The target was an SDR family NAD(P)-dependent oxidoreductase from Pseudomonadota.

Target sequence: MPAQLATSYDRSILGAQRVMRAILPHMRHRSQGLVVWLASNAAAGGAAPCHAFHCSIAAGVEAMAVQYARELARWGIETSIVMPGLFGELTNPFRDALRPDDTERVVEYEAGPNRGLGDAVRSAGLQLVSNDDVPGAAAGAVAMIVDTPFGERPFRVHVDPAQDGADVAASVMDRIREEMIRRLGFADLLEPHHAEPQASGDGMPPVPSRRPS

Starting minibinder sequence: MKKPVILKYNGKYIAVISEDYAFEETEDGKLKVVPLSEVDPSKYEVVELDEEELEEALKKLINVVVNL

Folding the sequences together gives this model.
Amino acid sequence: MPAQLATSYDRSILGAQRVMRAILPHMRHRSQGLVVWLASNAAAGGAAPCHAFHCSIAAGVEAMAVQYARELARWGIETSIVMPGLFGELTNPFRDALRPDDTERVVEYEAGPNRGLGDAVRSAGLQLVSNDDVPGAAAGAVAMIVDTPFGERPFRVHVDPAQDGADVAASVMDRIREEMIRRLGFADLLEPHHAEPQASGDGMPPVPSRRPS
Amino acid sequence: MKKPVILKYNGKYIAVISEDYAFEETEDGKLKVVPLSEVDPSKYEVVELDEEELEEALKKLINVVVNL
Repeated sequence: MPAQLATSYDRSILGAQRVMRAILPHMRHRSQGLVVWLASNAAAGGAAPCHAFHCSIAAGVEAMAVQYARELARWGIETSIVMPGLFGELTNPFRDALRPDDTERVVEYEAGPNRGLGDAVRSAGLQLVSNDDVPGAAAGAVAMIVDTPFGERPFRVHVDPAQDGADVAASVMDRIREEMIRRLGFADLLEPHHAEPQASGDGMPPVPSRRPS
Repeated sequence: MKKPVILKYNGKYIAVISEDYAFEETEDGKLKVVPLSEVDPSKYEVVELDEEELEEALKKLINVVVNL
């Protein structure tokens, strides 16, 4: 249903944007901050069918994370993106509904040639399940990122014991995006800028180099 | 509506952004996880945590995010 899709995008994609708008003035004012995104390997378009809606939301959030990272770098605000594996999400035994979408899609879907496909996808995913604790590993990744010194944090970390290939795809895309940023003359946006307090108000800054551009 | 939270840990300001959920400060000064749809962009809170509190908060959020 289009209305349910619009509500879901408003809740997730626009919701994340609203949160960013509320918190970034604080970080910009201090020229300091770390934004950690909890995204999903589903952003690569998903390895499994029947998850088009989740994949589209994940792709939107991931794109927003990458764009914000470039725009925040000059303020000394760092970005790290944590990418849990899609199969962990599909087969997590703690899922309340065990359904990624609304029930109206299920009724229409089960009336045609794709009858039983959703269950078959879940069943196939369970055969690929490892006993790995993906939520615990993702929490550990965020903790490691938080404790990493300024400028040394990874831009992207995948938590994917099933190895669904999203890390390979993301590494290629990150290289392409970075090369384009450099070609456009904005290489400084690829690294966070140190923001150091002025030693005094007399115009003798101890700050990193300033260059006319 | 709920106020988004900036975490303060070891002198650093940290925001954790997810697809569907965010932190909210409760009246007793702890953190809970709320849907993003309940968050109002007009205000925010800063909540200072030690290492143990940070790890506990991250586990709460990630368990909710991954379990959906």

All structures and binding outcomes described here were predicted by computation, and none was measured.

## Round 1: p.Asn67Leu

The binder's Asn67, in the C-terminal loop, only grazed target Asn92 before it was changed to leucine. The variant ranked worse, so the starting design remained the reference.

The binder adopted a different pose, with Leu67 against target Val19, Met20 and Trp37 and its backbone hydrogen-bonded to target Val36 and Leu38. Binder Ile17 had occupied that site, suggesting that a more hydrophobic tail competed with the binder's own strand.

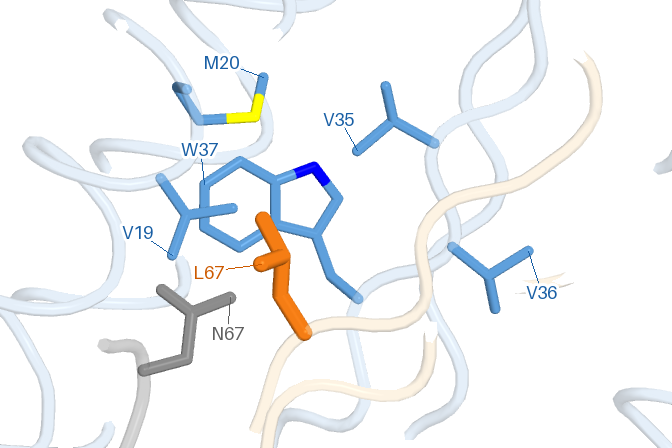
The p.Asn67Leu site near target Val19, Met20 and Trp37, with the old binder laid onto the new pose, the old side chain gray, the new one orange and target residues blue. Here and below, any dashes link polar atoms that lie close in one sampled model; the text goes by what most predictions agree on, which may be fewer bonds.

## Round 2: p.Pro4Leu

Leucine replaced binder Pro4, a loop residue resting on target Val19 and Ile23. Predicted binding was essentially unchanged, and the mutation was not kept.

Leu4 touched the same residues, so the larger side chain apparently added little on a hydrophobic patch that proline already covered.

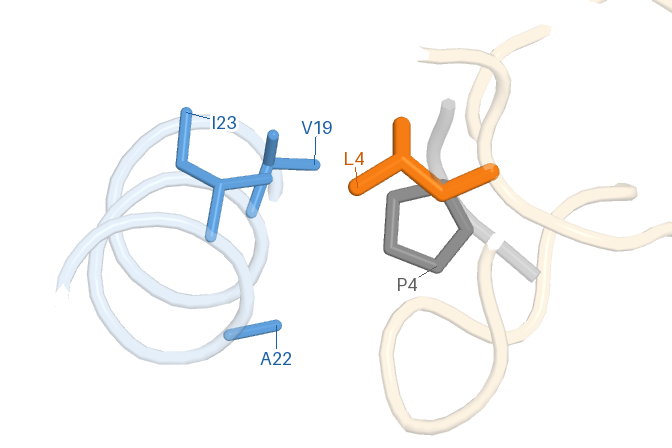
The p.Pro4Leu site with target Val19, Ala22 and Ile23.

## Round 3: p.Ala15Asp

Ala15, in the binder's second strand, made backbone hydrogen bonds with target Leu34 and Val36. With aspartate in its place, predicted affinity decreased sharply, and alanine stayed.

The variant could not be placed reliably on the target. Strand pairing probably left this side chain in a tight, nonpolar space, where a carboxylate would lose its water without gaining a partner.

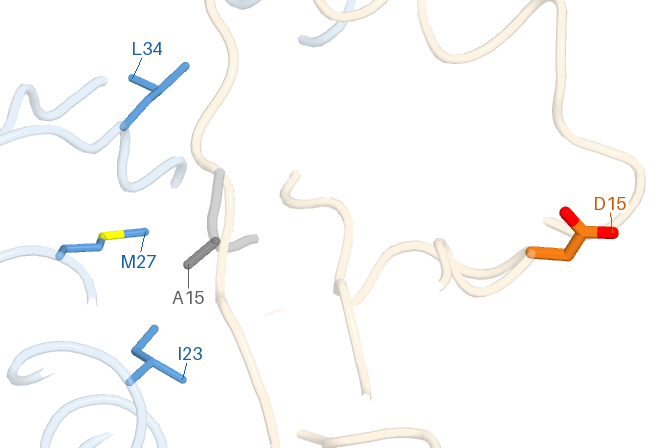
The p.Ala15Asp variant laid onto the earlier pose, near target Ile23, Met27 and Leu34.

## Round 4: p.Asn67Tyr

Binder Asn67, with its faint contact to target Asn92, was mutated to tyrosine. This design came out far behind in the prediction and was dropped.

No trustworthy pose emerged, leaving no contacts to explain why such a lightly engaged position mattered so much.

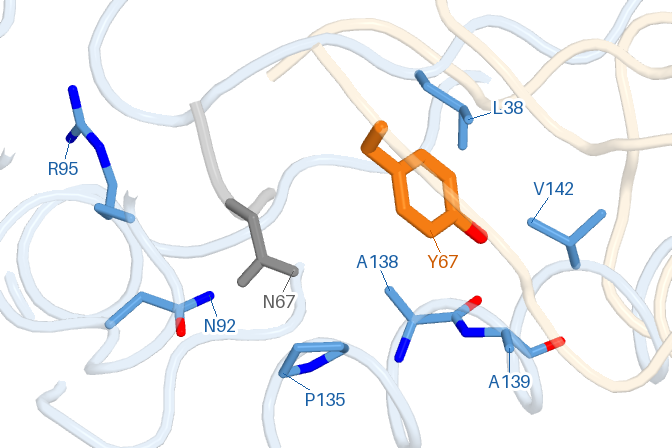
The p.Asn67Tyr variant laid onto the earlier pose, with target residues including Leu38, Asn92 and Pro135.

## Round 5: p.Ala15Leu and p.Pro41Leu

Leucines replaced both binder Ala15, paired with target Leu34 and Val36, and binder Pro41, a loop residue lying against target Arg18. Predicted binding was much weaker, and neither was retained.

The binding mode became uncertain. Crowding beside the paired strands was a plausible cause, but so was the loss of a loop-stiffening proline, and this round could not separate them.

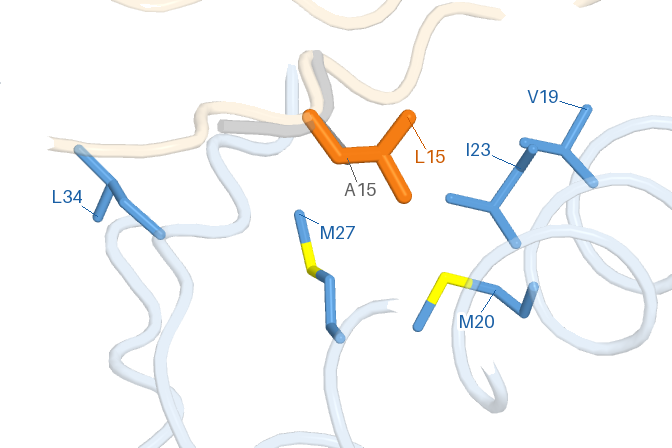
The p.Ala15Leu site with target Val19, Met20, Ile23, Met27 and Leu34.

## Round 6: p.Val66Pro

Val66, in the loop after the binder's helix, sat against target Pro135 and was changed to proline. The variant ranked better and became the reference.

Pro66 only brushed target Ser40, His54 and Thr91. Elsewhere, binder Glu19, Leu58 and Lys59 gained contacts with target Ile57, Ala139 and Gly136, respectively, while binder Tyr13 lost its hydrogen bond to target Arg30. Because proline restricts the backbone, the benefit may have come from reshaping the tail and seating the helix.

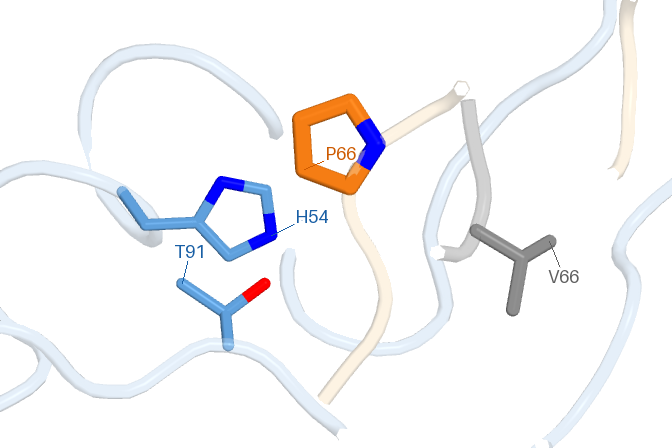
The p.Val66Pro site near target His54 and Thr91, with the old binder laid onto the new pose.

## Round 7: p.Asn67Glu

In the new reference, binder Asn67 lay against target Phe87 and hydrogen-bonded to its backbone, while its own backbone bonded to target Thr91. Mutating it to glutamate decreased predicted affinity, so asparagine remained.

Glu67 made no lasting contact with the target, and binder Glu19 lost its packing against target Ile57. Glutamate is longer and lacks the amide's hydrogen-bond donor, which may have helped release the tail.

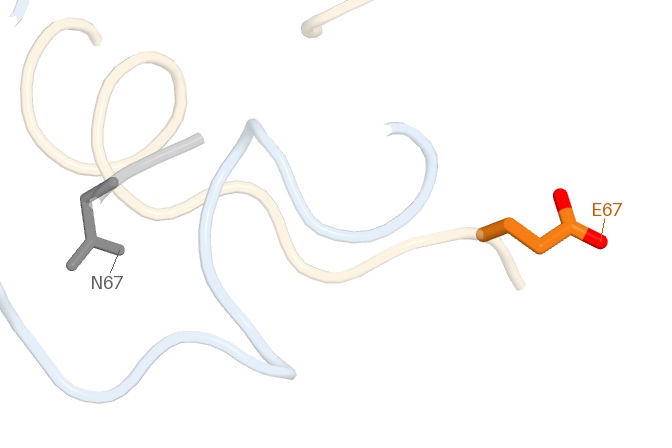
The p.Asn67Glu site, with the old binder laid onto the new pose and no target residue near enough to draw.

## Round 8: p.Tyr13Gln and p.Leu61Asp

Binder Tyr13, a second-strand residue that leaned on target His26 and Arg30 and paired with target Leu34, became glutamine. In the binder's helix, Leu61, which touched target Leu38, became aspartate. The pair ranked far worse and was discarded.

The prediction gave no dependable pose. Removing an aromatic surface and placing a charge against a leucine could each have been costly.

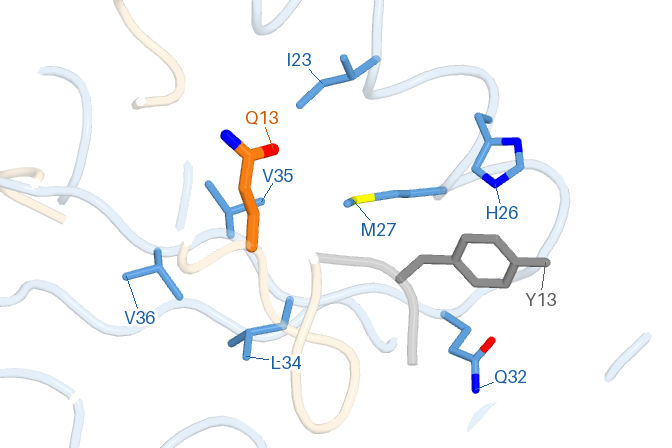
The variant carrying p.Tyr13Gln laid onto the earlier pose, near target His26, Met27, Gln32 and Leu34.

## Round 9: p.Tyr13Trp and p.Leu58Tyr

Tryptophan replaced binder Tyr13 beside target His26 and Arg30, and tyrosine replaced binder Leu58, a helix residue contacting target Ala139 and Val142. Predicted affinity decreased greatly, leaving the reference unchanged.

Both new residues kept the old partners, and Trp13 also reached target Met27. However, binder Ile6, Lys59 and Asn63 lost contact with target His26, Gly136 and Pro135, respectively. One or both bulky rings may have pushed neighboring residues off the surface.

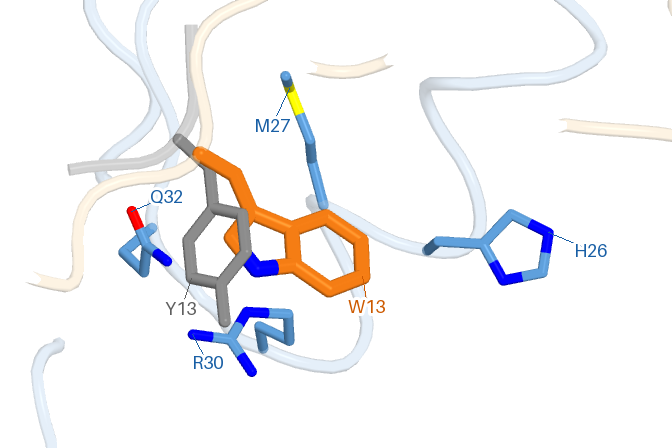
The p.Tyr13Trp site with target His26, Met27, Arg30 and Gln32.

## Round 10: p.Ala15Leu and p.Glu19Tyr

Binder Ala15, which now touched target Ile23 in addition to its strand pairing, became leucine. Binder Glu19, a loop residue that hydrogen-bonded to target His54 and contacted target Ile57, became tyrosine. Together they came out far behind in the prediction and were not carried forward.

Leu15 added target Val19 to its partners, and Tyr19 added target Ser12, Ser40, Ala58 and Val61. Yet binder Ile6 and Tyr13 came away from target His26, and binder Ile17 from target Ala16. Extra bulk at position 15 may have lifted the sheet, although neither mutation was tested alone.

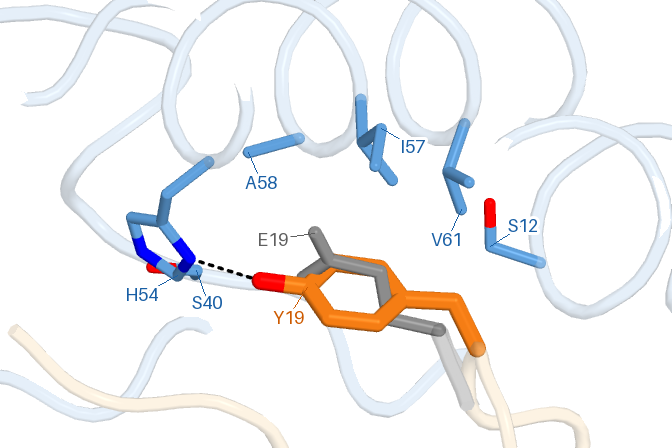
The p.Glu19Tyr site with target Ser12, Ser40, His54, Ile57, Ala58 and Val61.

## Round 11: p.Tyr9Lys and p.Glu55Lys

Lysines replaced Tyr9 in the binder's first strand, which touched target Val146, and Glu55 in its helix, which touched target Ala143. Predicted binding was stronger, and this variant became the reference.

Lys9 still contacted target Val146 and formed a salt bridge with target Asp147, while Lys55 lay across target Ala139 and Ala143. The backbones of binder Tyr13 and Leu68 gained hydrogen bonds to target Gln32 and His51, respectively. Lysine combines a nonpolar stem with a positive tip, which probably suited this hydrophobic surface edged by an acid. The share owed to each mutation remained unknown.

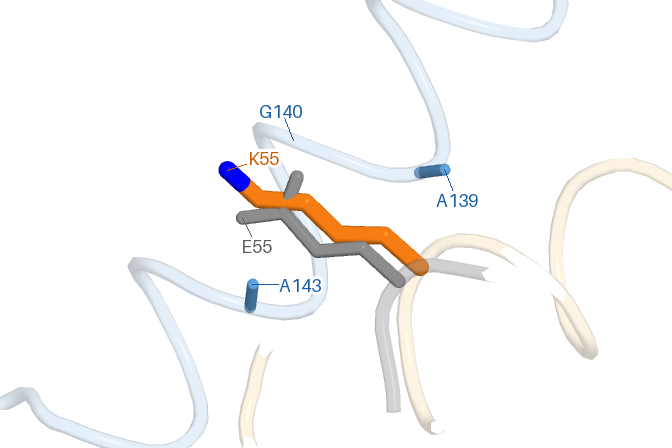
The p.Glu55Lys site with target Ala139, Gly140 and Ala143.

## Round 12: p.Ser37Gln and p.Asn67Trp

Binder Ser37, a loop residue against target Arg11, became glutamine, and binder Asn67, bonded to target Phe87 and Thr91, became tryptophan. The variant ranked about level with the reference and did not replace it.

Gln37 stayed on target Arg11, while Trp67 gave up the hydrogen bonds and merely skimmed target Thr91, Asn92 and Pro93. New contacts from binder Pro4 to target Ala22 and binder Val39 to target Val19 may have offset the losses. Asparagine was evidently dispensable in this combination.

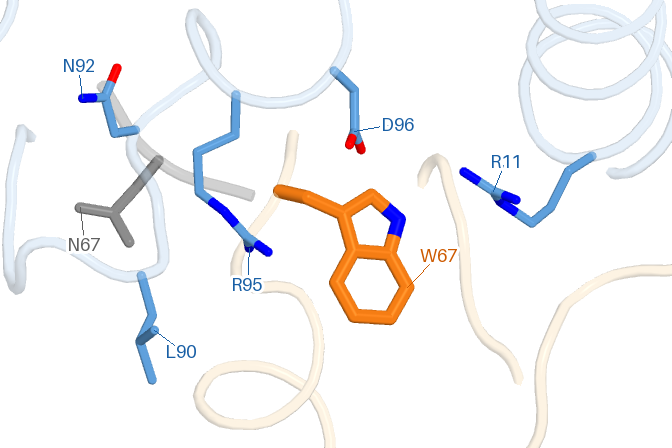
The p.Asn67Trp site near target Arg11, Leu90, Asn92, Arg95 and Asp96, with the old binder laid onto the new pose.

## Round 13: p.Ala15Ile

Isoleucine alone was introduced at binder Ala15, which touched target Ile23 and paired with target Leu34 and Val36. It ranked far worse and was rejected.

The backbone pairing survived, but Ile15 met target Met27 and Val35 instead of Ile23, and the binder's helix and tail lost contacts. This single mutation supported the inference that even a hydrophobic side chain was hard to accommodate here if it was much larger than a methyl group.

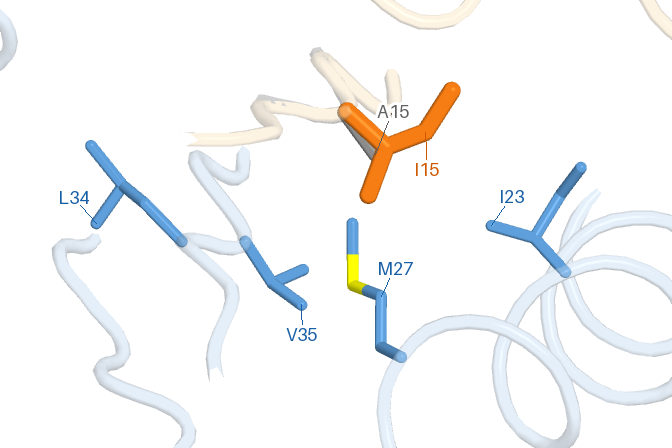
The p.Ala15Ile site with target Ile23, Met27, Leu34 and Val35.

## Round 14: p.Ile17Thr and p.Ser37Trp

Threonine replaced binder Ile17, a second-strand residue nestled against target Met20 and Trp37 and paired with target Val36 and Leu38. Tryptophan replaced binder Ser37 beside target Arg11. Predicted binding was weaker, so the reference stood.

Thr17 kept the pairing and the contact with target Trp37 but lost target Met20, while the binder's new tryptophan still touched only target Arg11. The smaller, polar threonine probably filled its hydrophobic site less well, though the loop mutation could also have contributed.

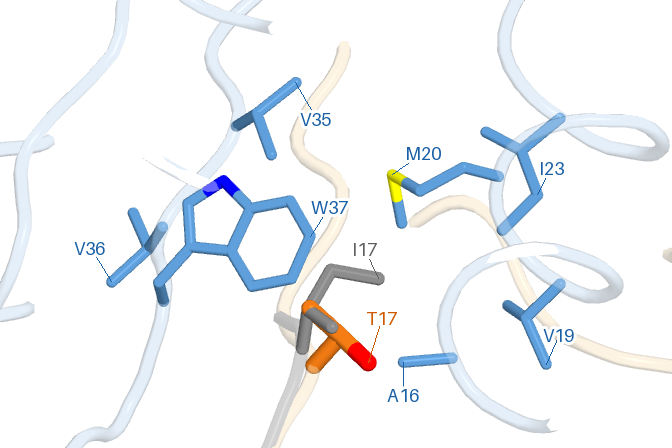
The p.Ile17Thr site with target residues including Met20, Val36 and Trp37.

## Round 15: p.Ile62Pro

Ile62, in the binder's helix, sat among target Leu38, Phe87, Pro135, Ala138 and Ala139. When it was changed to proline, predicted affinity decreased steeply, and isoleucine was kept.

The pose shifted, leaving Pro62 against only target Pro93, and binder Leu54, Lys59 and Asn63 also lost contacts. Proline lacks the backbone hydrogen a helix needs, so it probably distorted the helix as well as removing a hydrophobic anchor.

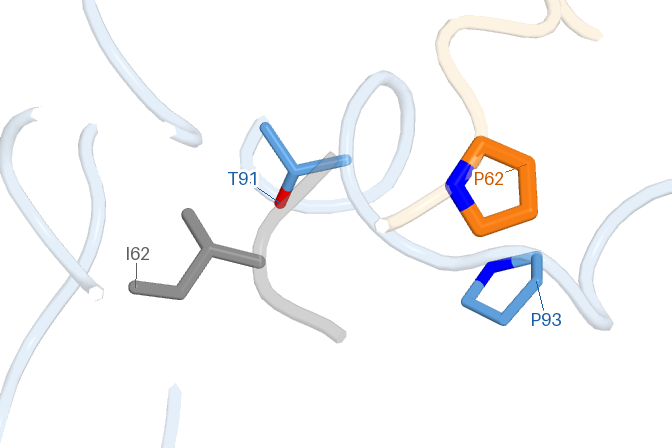
The p.Ile62Pro site near target Thr91 and Pro93, with the old binder laid onto the new pose.

## The final design and what the predictions favored

The best design was the reference from round 11, carrying p.Tyr9Lys, p.Glu55Lys and p.Val66Pro. It ranked far better than the start, and its interface was predicted with confidence.

Final sequence: MKKPVILKKNGKYIAVISEDYAFEETEDGKLKVVPLSEVDPSKYEVVELDEEELKEALKKLINVVPNL

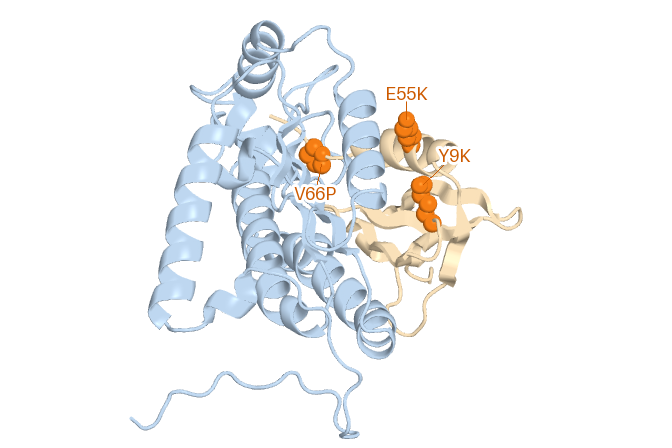
The whole final complex, with the target pale blue, the binder pale orange and the side chains that differ from the start as orange spheres.

The predictions favored a binder whose residues 13 to 17 paired, backbone to backbone, with the target strand from Leu34 to Leu38. On that binder strand, the preferred side chains were tyrosine at 13 against target His26 and Arg30, a small alanine at 15 beside target Ile23, and a hydrophobic isoleucine at 17 against target Met20 and Trp37.

In the binder's helix, aliphatic Leu58, Leu61 and Ile62 covered target Leu38 and the surface from Pro135 to Val142. Lysines at binder positions 9 and 55 were favored as a pair, with Lys9 reaching target Asp147. The binder's tail did best with proline at 66, and no replacement improved on Asn67, which bonded to target Phe87 and Thr91.

The predictions argued most clearly against bulk or charge at binder position 15 and proline at 62, and also against leucine, tyrosine or glutamate at 67 in the backgrounds tested. Polar replacements at 13 and 61, and larger rings at 13 and 58, were disfavored as pairs. Extra contacts from a bigger side chain brought no predicted gain when the surrounding strand and helix lost their fit.